The target is a STAS domain-containing protein from Pseudomonadota.

Target sequence: MTQNEGNLRVIRQTNQNIVIMEGMLDHEFARSLVPLAEKLTPPIIFDASRVSLITAAGSRVLLAFYQHFGVKPVLLNASPNILDVLKLTGTINYITLANDQPSLLGSTAK

Starting nanobody (numbered sequentially, like the target): QVQLQESGGGLVQPGGSLRLSCTASESIDRFISMGWYRQISGKERELVARIRIVDDDTDYSDSVKGRFTITRDNTKNTVYLQMNSLKRGDTAVYYCNAFRIEGGIQEDIWGQGTQVTVSS

A model of the two together, with the target as the first chain:
């Protein structure tokens, strides 16, 4: 089942839910995420691949998902500026980070 | 264990075309993204093309944009890389990668690699 509303789309996989986000994760966008706490079950992956920035209000919604479920959501592909806000607000302690760009350091030929 | 089987590499002249295939041992609907990386001799492995299984969004390195196209066929659990207008600089070992998250733990799965050689 997929919702395709502006900067939010939900994809349900067999064992998890993926929330694809796009644009700015600000107060208005964060309000659109709140109803998902009623509809979704963990594990929840917030895909930040197309998120350009996050405000303090946006970061608090991720914390609220942890508080609601007691399980850290995964934040996928967050940019460095997004990570900086999460560190500044303390929200980083309540999420699990993931990145689909694999580590390539060990791949250089010897 | 999920396995990726690559095929379609080989020798081709400049300006030619090849199509690489990467077939997963299980449904690719279980992955978040799949893609192709390459290792040019003496260099680090680099992204070539990636497709997000969840929404079909694609990403290409600048060096291949307009020449390479990544697609998928869920019924065959396969991702393809169509390589057109090949250049000598495209000579590399091409690796398939699949990415997923299971139980909050990210997993990268790699194929064995297939050699593409562009030479007259």
């Amino acid at each position: 089942m997929t919702q395709n509303e502006g900067n939010l789309r939900v994809i349900r996989q067999t064992n998890q839910n993926i929330v694809i986000m796009e644009g700015m994760l600000d107060h208005e966008f964060a309000r659109s995420l709140v109803p998902l706490a009623e509809k979704l079950t963990p594990p929840i992956i917030f895909d930040a691949s197309r998120v350009s920035l996050i405000t303090a209000a946006g970061s608090r919604v991720l914390l609220a998902f942890y508080q609601h479920f007691g399980v850290k959501p995964v934040l996928l592909n967050a940019s460095p500026n997004i990570l900086d806000v999460l560190k500044l607000t303390g929200t980083i302690n309540y999420i699990t980070l993931a990145n689909d760009q694999p580590s390539l350091l060990g791949s250089t030929a010897k | 264990q999920v396995q990726l089987q690559e095929s379609g590499g080989g020798l081709v002249q400049p300006g030619g075309s090849l199509r690489l295939s990467c077939t997963a041992s299980e449904s690719i609907d279980r992955f978040i993204s799949m893609g192709w990386y390459r290792q040019i001799s003496g260099k680090e492995r680099e992204l070539v093309a990636r497709i997000r299984i969840v929404d079909d969004d694609t990403d290409y390195s600048d060096s291949v944009k307009g020449r390479f196209t990544i697609t998928r066929d869920n019924t065959k659990n396969t991702v393809y890389l169509q390589m057109n207008s090949l250049k000598r600089g495209d000579t590399a070992v091409y690796y398939c990668n699949a990415f997923r998250i299971e139980g909050g733990i990210q997993e990268d799965i790699w194929g064995q690699g297939t050699q593409v050689t562009v030479s007259s």

Nothing was measured in a lab: all structures and outcomes here are computed predictions.

## Variant 1: D55T, D108L

Binder D55 (CDR2) rested against target I20, and D108 (CDR3) against target P102. With these replacements, predicted engagement was impaired, so the starting nanobody remained the working design. T55 shifted to target R9, L108 stayed on P102, and hydrogen bonds to the target backbone at N99 and D100 disappeared, possibly explaining the drop.

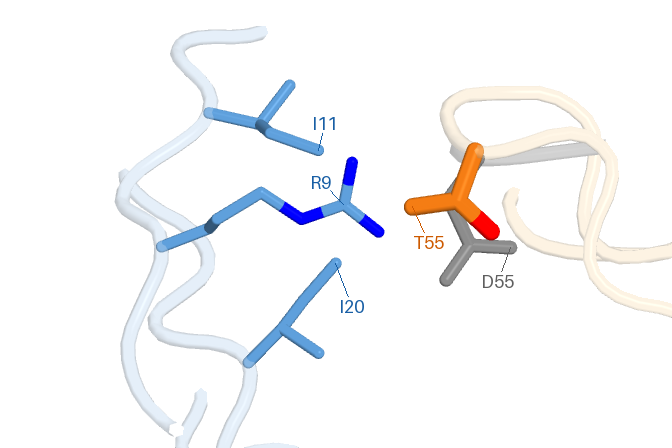
D55T near target R9, I11 and I20, with the old side chain gray, the new one orange and target residues blue. The close-ups each come from a single predicted structure, whose polar contacts are dashed; the text goes by what most predictions agree on, which may be fewer bonds.

## Variant 2: S33L, I101T, Q106N, D108H

Binder S33 (CDR1) hydrogen-bonded to target D100. In CDR3, I101 lay against target I45 and V74, Q106 against A98, and D108 against P102. This set was predicted to underperform the working design badly. No reliable pose emerged. Losing both a hydroxyl and hydrophobic bulk may have been too much.

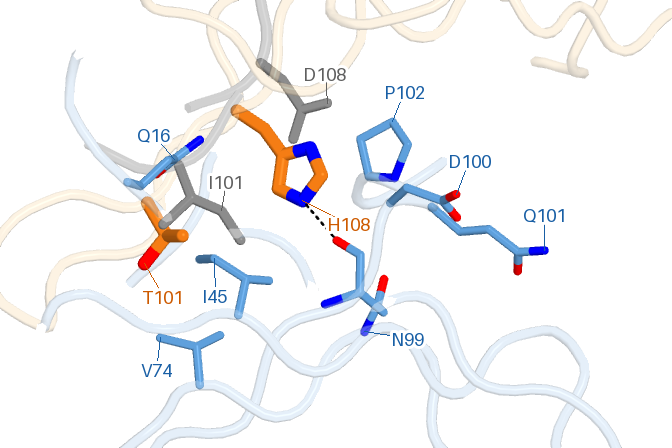
I101T and D108H with target I45, V74 and P102.

## Variant 3: R52Y, D57K

In CDR2, R52 formed a salt bridge with target D47 and a hydrogen bond with S49, while D57 paired with target R50. The replacements yielded a binder expected to grip less firmly. Y52 hydrogen-bonded to target D100 instead, and K57 put a positive charge beside target R50. Giving up charge pairing and adding repulsion probably hurt.

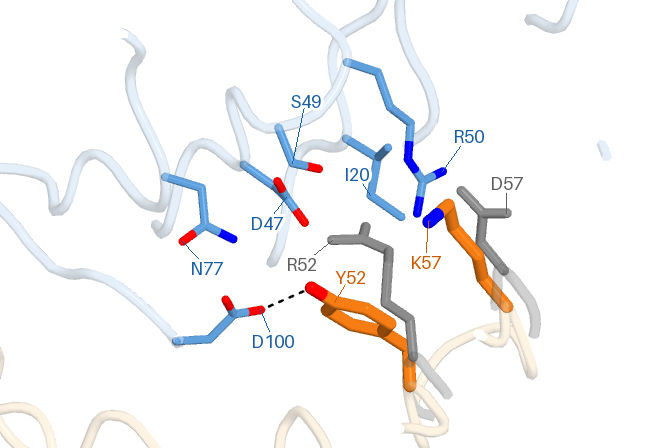
R52Y and D57K with target D47, S49, R50 and D100.

## Variant 4: D57E, F99K

Binder D57 paired with target R50, and F99 (CDR3) covered target L76, N99 and D100. The modelled complex seemed more loosely bound. E57 preserved the salt bridge, but K99 retained only D100. That makes the lost ring the likelier cause, since lysine is a poor cover for a leucine.

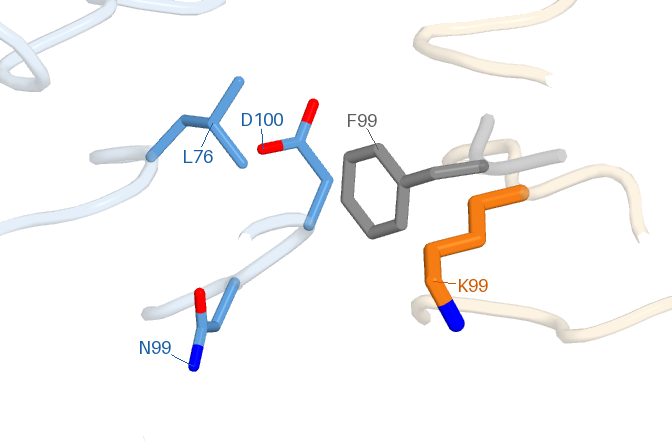
F99K with target L76, N99 and D100.

## Variant 5: R52H, D55Q

Binder R52 held target D47 and S49, and D55 touched I20. Once the binder took on this pair, its computed engagement fell. Q55 added hydrogen bonds to target D47 and R50, but the shorter, mostly neutral H52 only grazed D100. The new bonds apparently could not make up for the salt bridge.

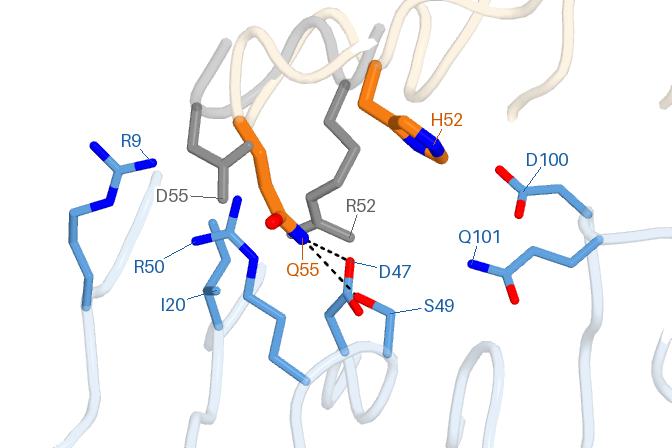
D55Q and R52H with target I20, D47, R50 and D100.

## Variant 6: I101F, G104S

Binder I101 sat on target I45 and V74, with a backbone hydrogen bond to Q16, while G104 (CDR3) skimmed V74 and T96. This variant was predicted to trail the working design. F101 extended to target A98 but lacked the Q16 bond, and S104 found no stable partner. Binder I32 also left target L76, so the loops may have settled less well.

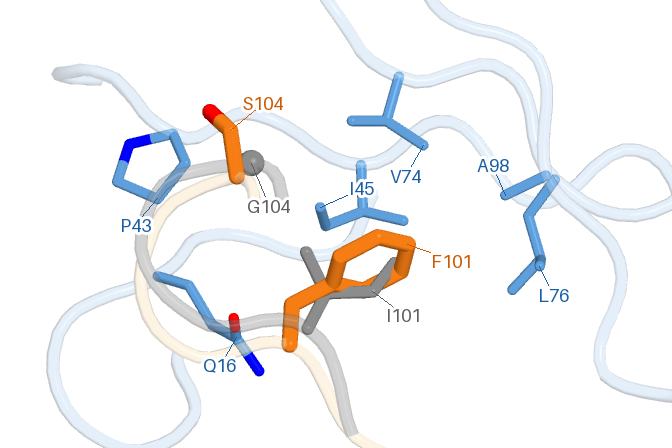
I101F and G104S with target Q16, I45, V74 and A98.

## Variant 7: F99Y, D108F

Binder F99 covered target L76, N99 and D100, and D108 touched only P102. The pair gave a firmer predicted grip and became the working design. Y99 kept the same partners, while F108 spread across target D100, Q101 and P102. A broad ring plausibly suits this loop better than an acid near D100, though neither replacement was tried alone.

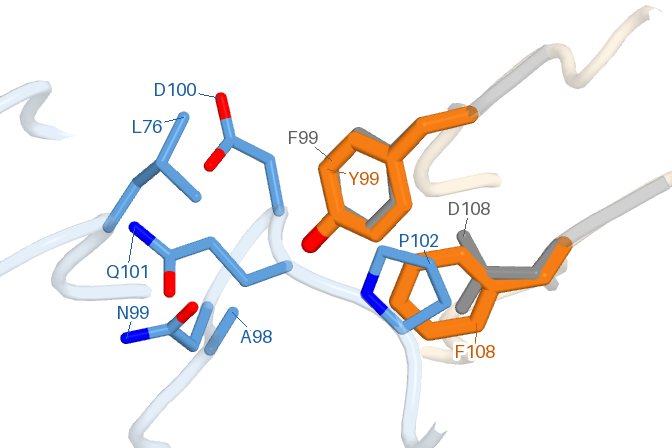
F99Y and D108F with target L76, N99, D100, Q101 and P102.

## Variant 8: R52H, V54L, I101A, F108V

Binder R52 paired with target D47, V54 (CDR2) touched I11 and I20, I101 touched I45, and F108 lay along D100 to P102. The modelled complex seemed far more loosely bound, with no dependable pose. Removing a salt bridge while shrinking two hydrophobic side chains probably weakened several anchors at once.

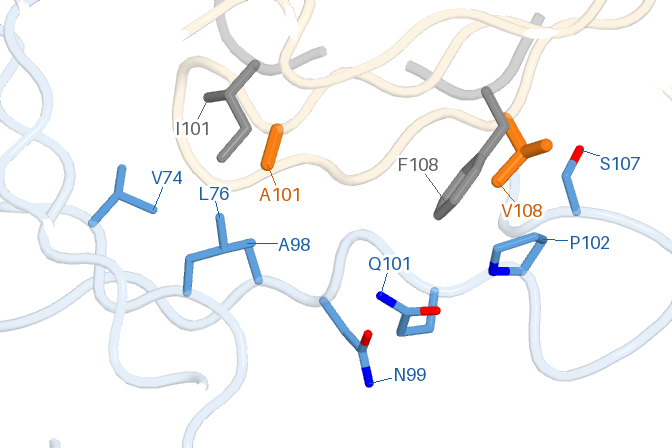
I101A and F108V with target V74, L76, Q101 and P102.

## Variant 9: I32E, F108Y

Binder I32 (CDR1) leaned on target L76, and F108 on D100 to P102. With both replaced, engagement was predicted to suffer. The binder docked differently: E32 had no lasting contact, and Y108 moved to target R9, V10, R12 and A109. A charge beside hydrophobic L76 may have disfavored the original pose, although the added hydroxyl could also have contributed.

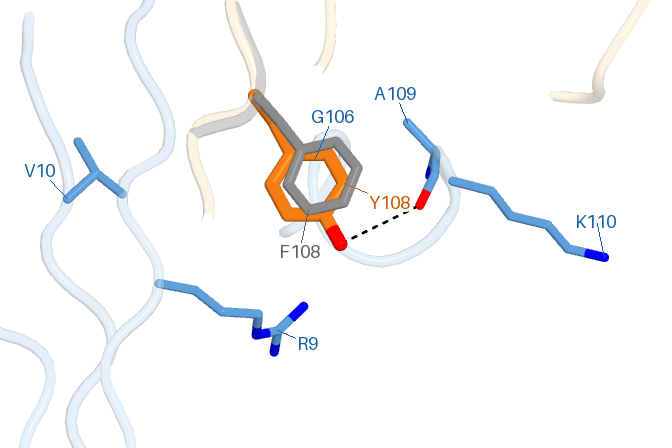
F108Y near target R9, V10 and A109, with the old binder laid onto the new pose.

## Variant 10: R50P, F108L

The binder's own R50 (CDR2) only brushed target D100 and Q101, while F108 covered them and P102. The result was expected to bind less well than the working design. The pose shifted, P50 made no consistent contact, and L108 touched target P102 and L105. Proline may have distorted its strand, and leucine offers less flat surface than phenylalanine.

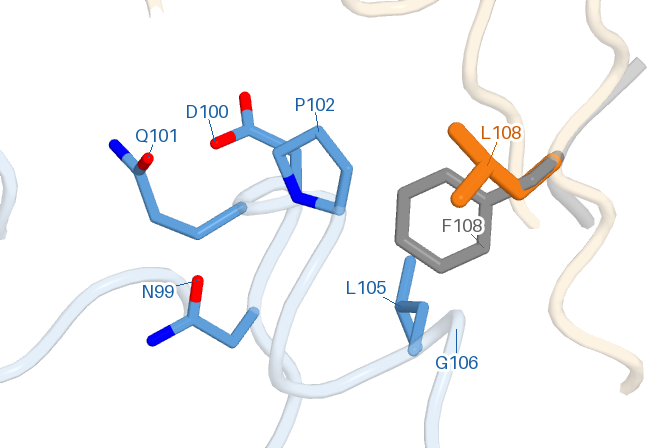
F108L with target D100, Q101, P102 and L105.

## Variant 11: R30F, F108L

Binder R30 (CDR1) grazed target Q13 and N15, and F108 lay on D100 to P102. These replacements produced a much weaker predicted grip. F30 remained peripheral, L108 had no stable contact, and framework Y37 lost target L104. Losing the ring at 108 again looks costly, but the contacts do not fully explain the larger drop.

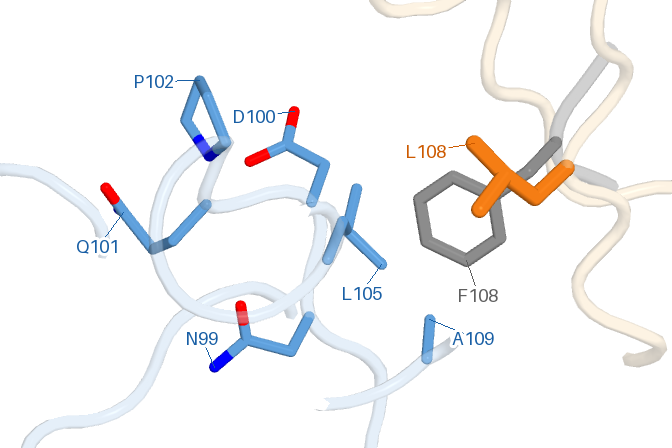
F108L with target D100, Q101, P102 and L105.

## Variant 12: D29Q, R30L

In CDR1, the backbone of D29 hydrogen-bonded to target Q13, and R30 skimmed Q13 and N15. The modelled complex seemed about as tightly bound, and the working design stood. Both new residues made only glancing contact with Q13, suggesting that this edge contributes little.

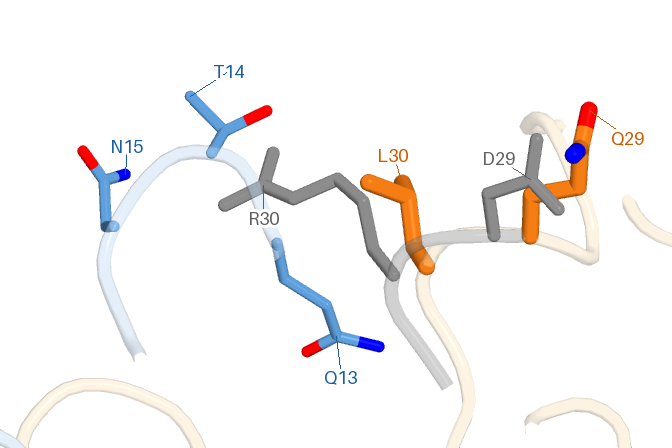
R30L and D29Q with target Q13, T14 and N15.

## Variant 13: R52P, F108Q

Binder R52 engaged target D47 and S49, and F108 covered D100 to P102. With this pair, computed engagement was severely impaired. P52 lost touch with the target. Q108 kept target P102 and hydrogen-bonded to the D100 backbone, but framework R45 and W110 came off target L104. A polar contact apparently could not offset losing both the salt bridge and the ring.

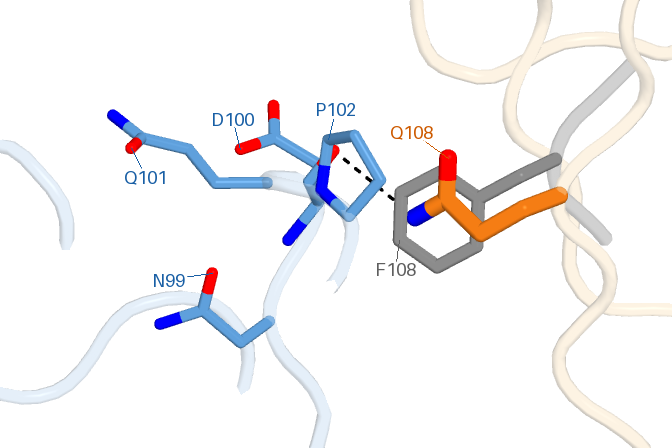
F108Q with target N99, D100, Q101 and P102.

## Variant 14: R52K, Y99R

Binder R52 bridged to target D47, and Y99 covered L76, N99 and D100. This variant was predicted to fall far short of the working design, and no trustworthy pose was found. As in variant 4, a positive side chain at 99 probably suited L76 poorly. Whether lysine can substitute at 52 remained open.

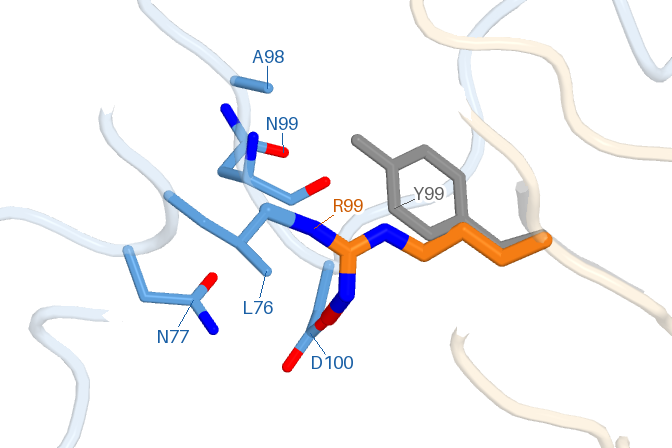
Y99R with target L76, N99 and D100.

## Variant 15: D29V, D57L

Binder D29 made its backbone bond to target Q13, and D57 its salt bridge to target R50. The replacements gave a binder expected to grip about as firmly, and were not kept. V29 brushed Q13, while L57 lay against target R50. That salt bridge therefore looks dispensable, perhaps because leucine can use the arginine's nonpolar stem.

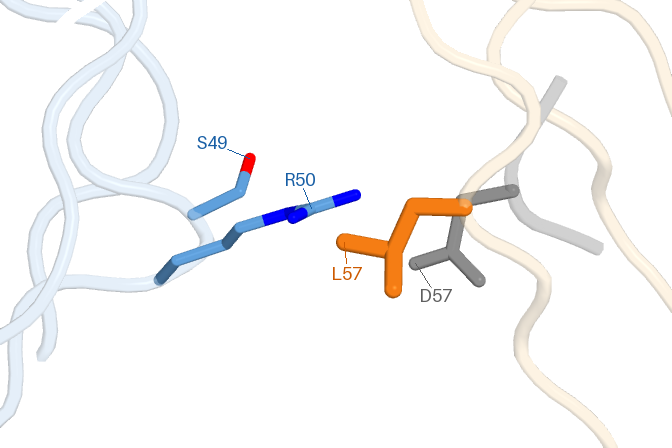
D57L with target S49 and R50.

## Variant 16: T58P, I101F

Binder T58 (CDR2) had no regular partner, while I101 touched target I45 and bonded through its backbone to Q16. The modelled complex seemed more tightly bound, and this became the working design. The P58 backbone hydrogen-bonded to target R50, and F101 covered I45, V74 and A98, this time keeping the Q16 bond.

The ring may fill that hydrophobic patch better, and proline may stiffen CDR2. Variant 6 had the same phenylalanine with different companions, so its value may depend on context.

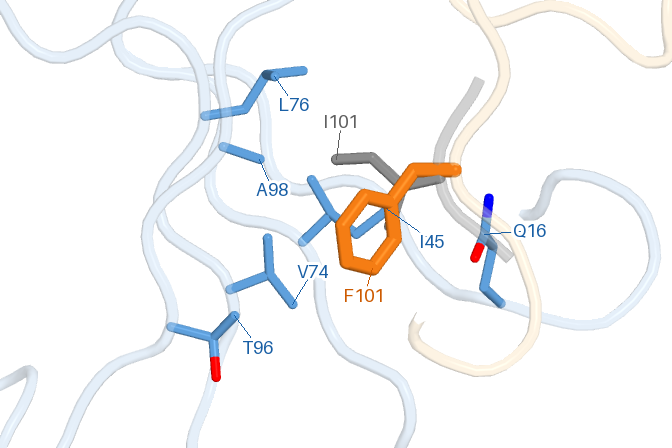
I101F with target Q16, I45, V74 and A98.

## Variant 17: I32L, R50K, V54A, G104N

Binder I32 touched target L76, binder R50 now paired with target D100, V54 touched I11 and Q13, and G104 had no stable contact. With these replacements, predicted engagement was enhanced, and all were kept. L32 moved to target I18, K50 preserved the salt bridge, A54 stayed on I11, and N104 grazed V74. Binder E102 also gained a hydrogen bond to target N15. Small adjustments of fit may explain the gain, but none was isolated.

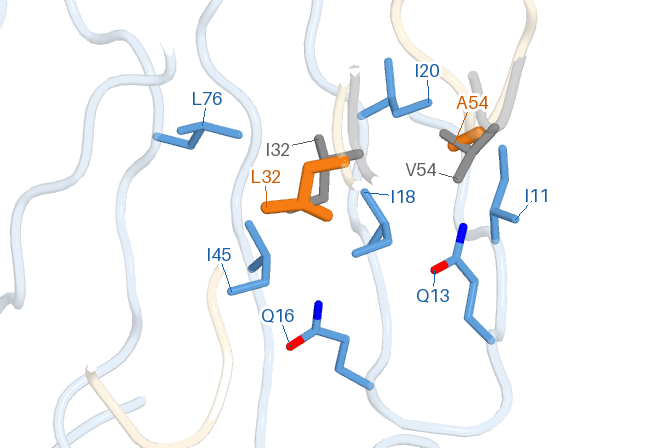
I32L and V54A with target I11, Q13, I18 and L76.

## What the predictions favor

The best design combined variants 7, 16 and 17. It had a confidently modelled interface and was predicted to bind far better than the start.

Final sequence: QVQLQESGGGLVQPGGSLRLSCTASESIDRFLSMGWYRQISGKERELVAKIRIADDDPDYSDSVKGRFTITRDNTKNTVYLQMNSLKRGDTAVYYCNAYRFEGNIQEFIWGQGTQVTVSS

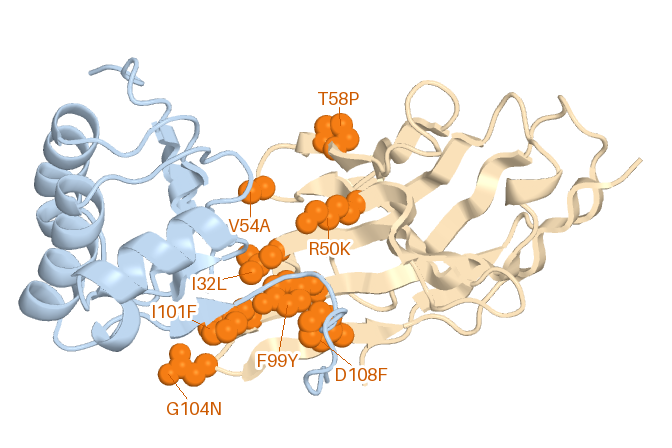
The final complex, target pale blue and binder pale orange, with side chains that differ from the start as orange spheres.

The predictions favor aromatic rings in CDR3: Y99 over target L76, N99 and D100, F101 over I45, V74 and A98, and F108 along D100 to P102, with framework Y37 and W110 also meeting P102. Nonpolar residues at binder 32 and 54 suit target I18 and I11.

Around these, they favor binder R52 paired with target D47, a positive residue at binder 50 and a hydroxyl at 33 facing target D100, and backbone bonds from P58 to target R50 and F101 to Q16. Binder positions 29, 30 and 57 appear more forgiving.

Since replacements always came in groups, the cautions are inferences: avoid replacing binder R52, putting charge at 32 or 99, shrinking 101, trading away F108, or placing a positive side chain against target R50.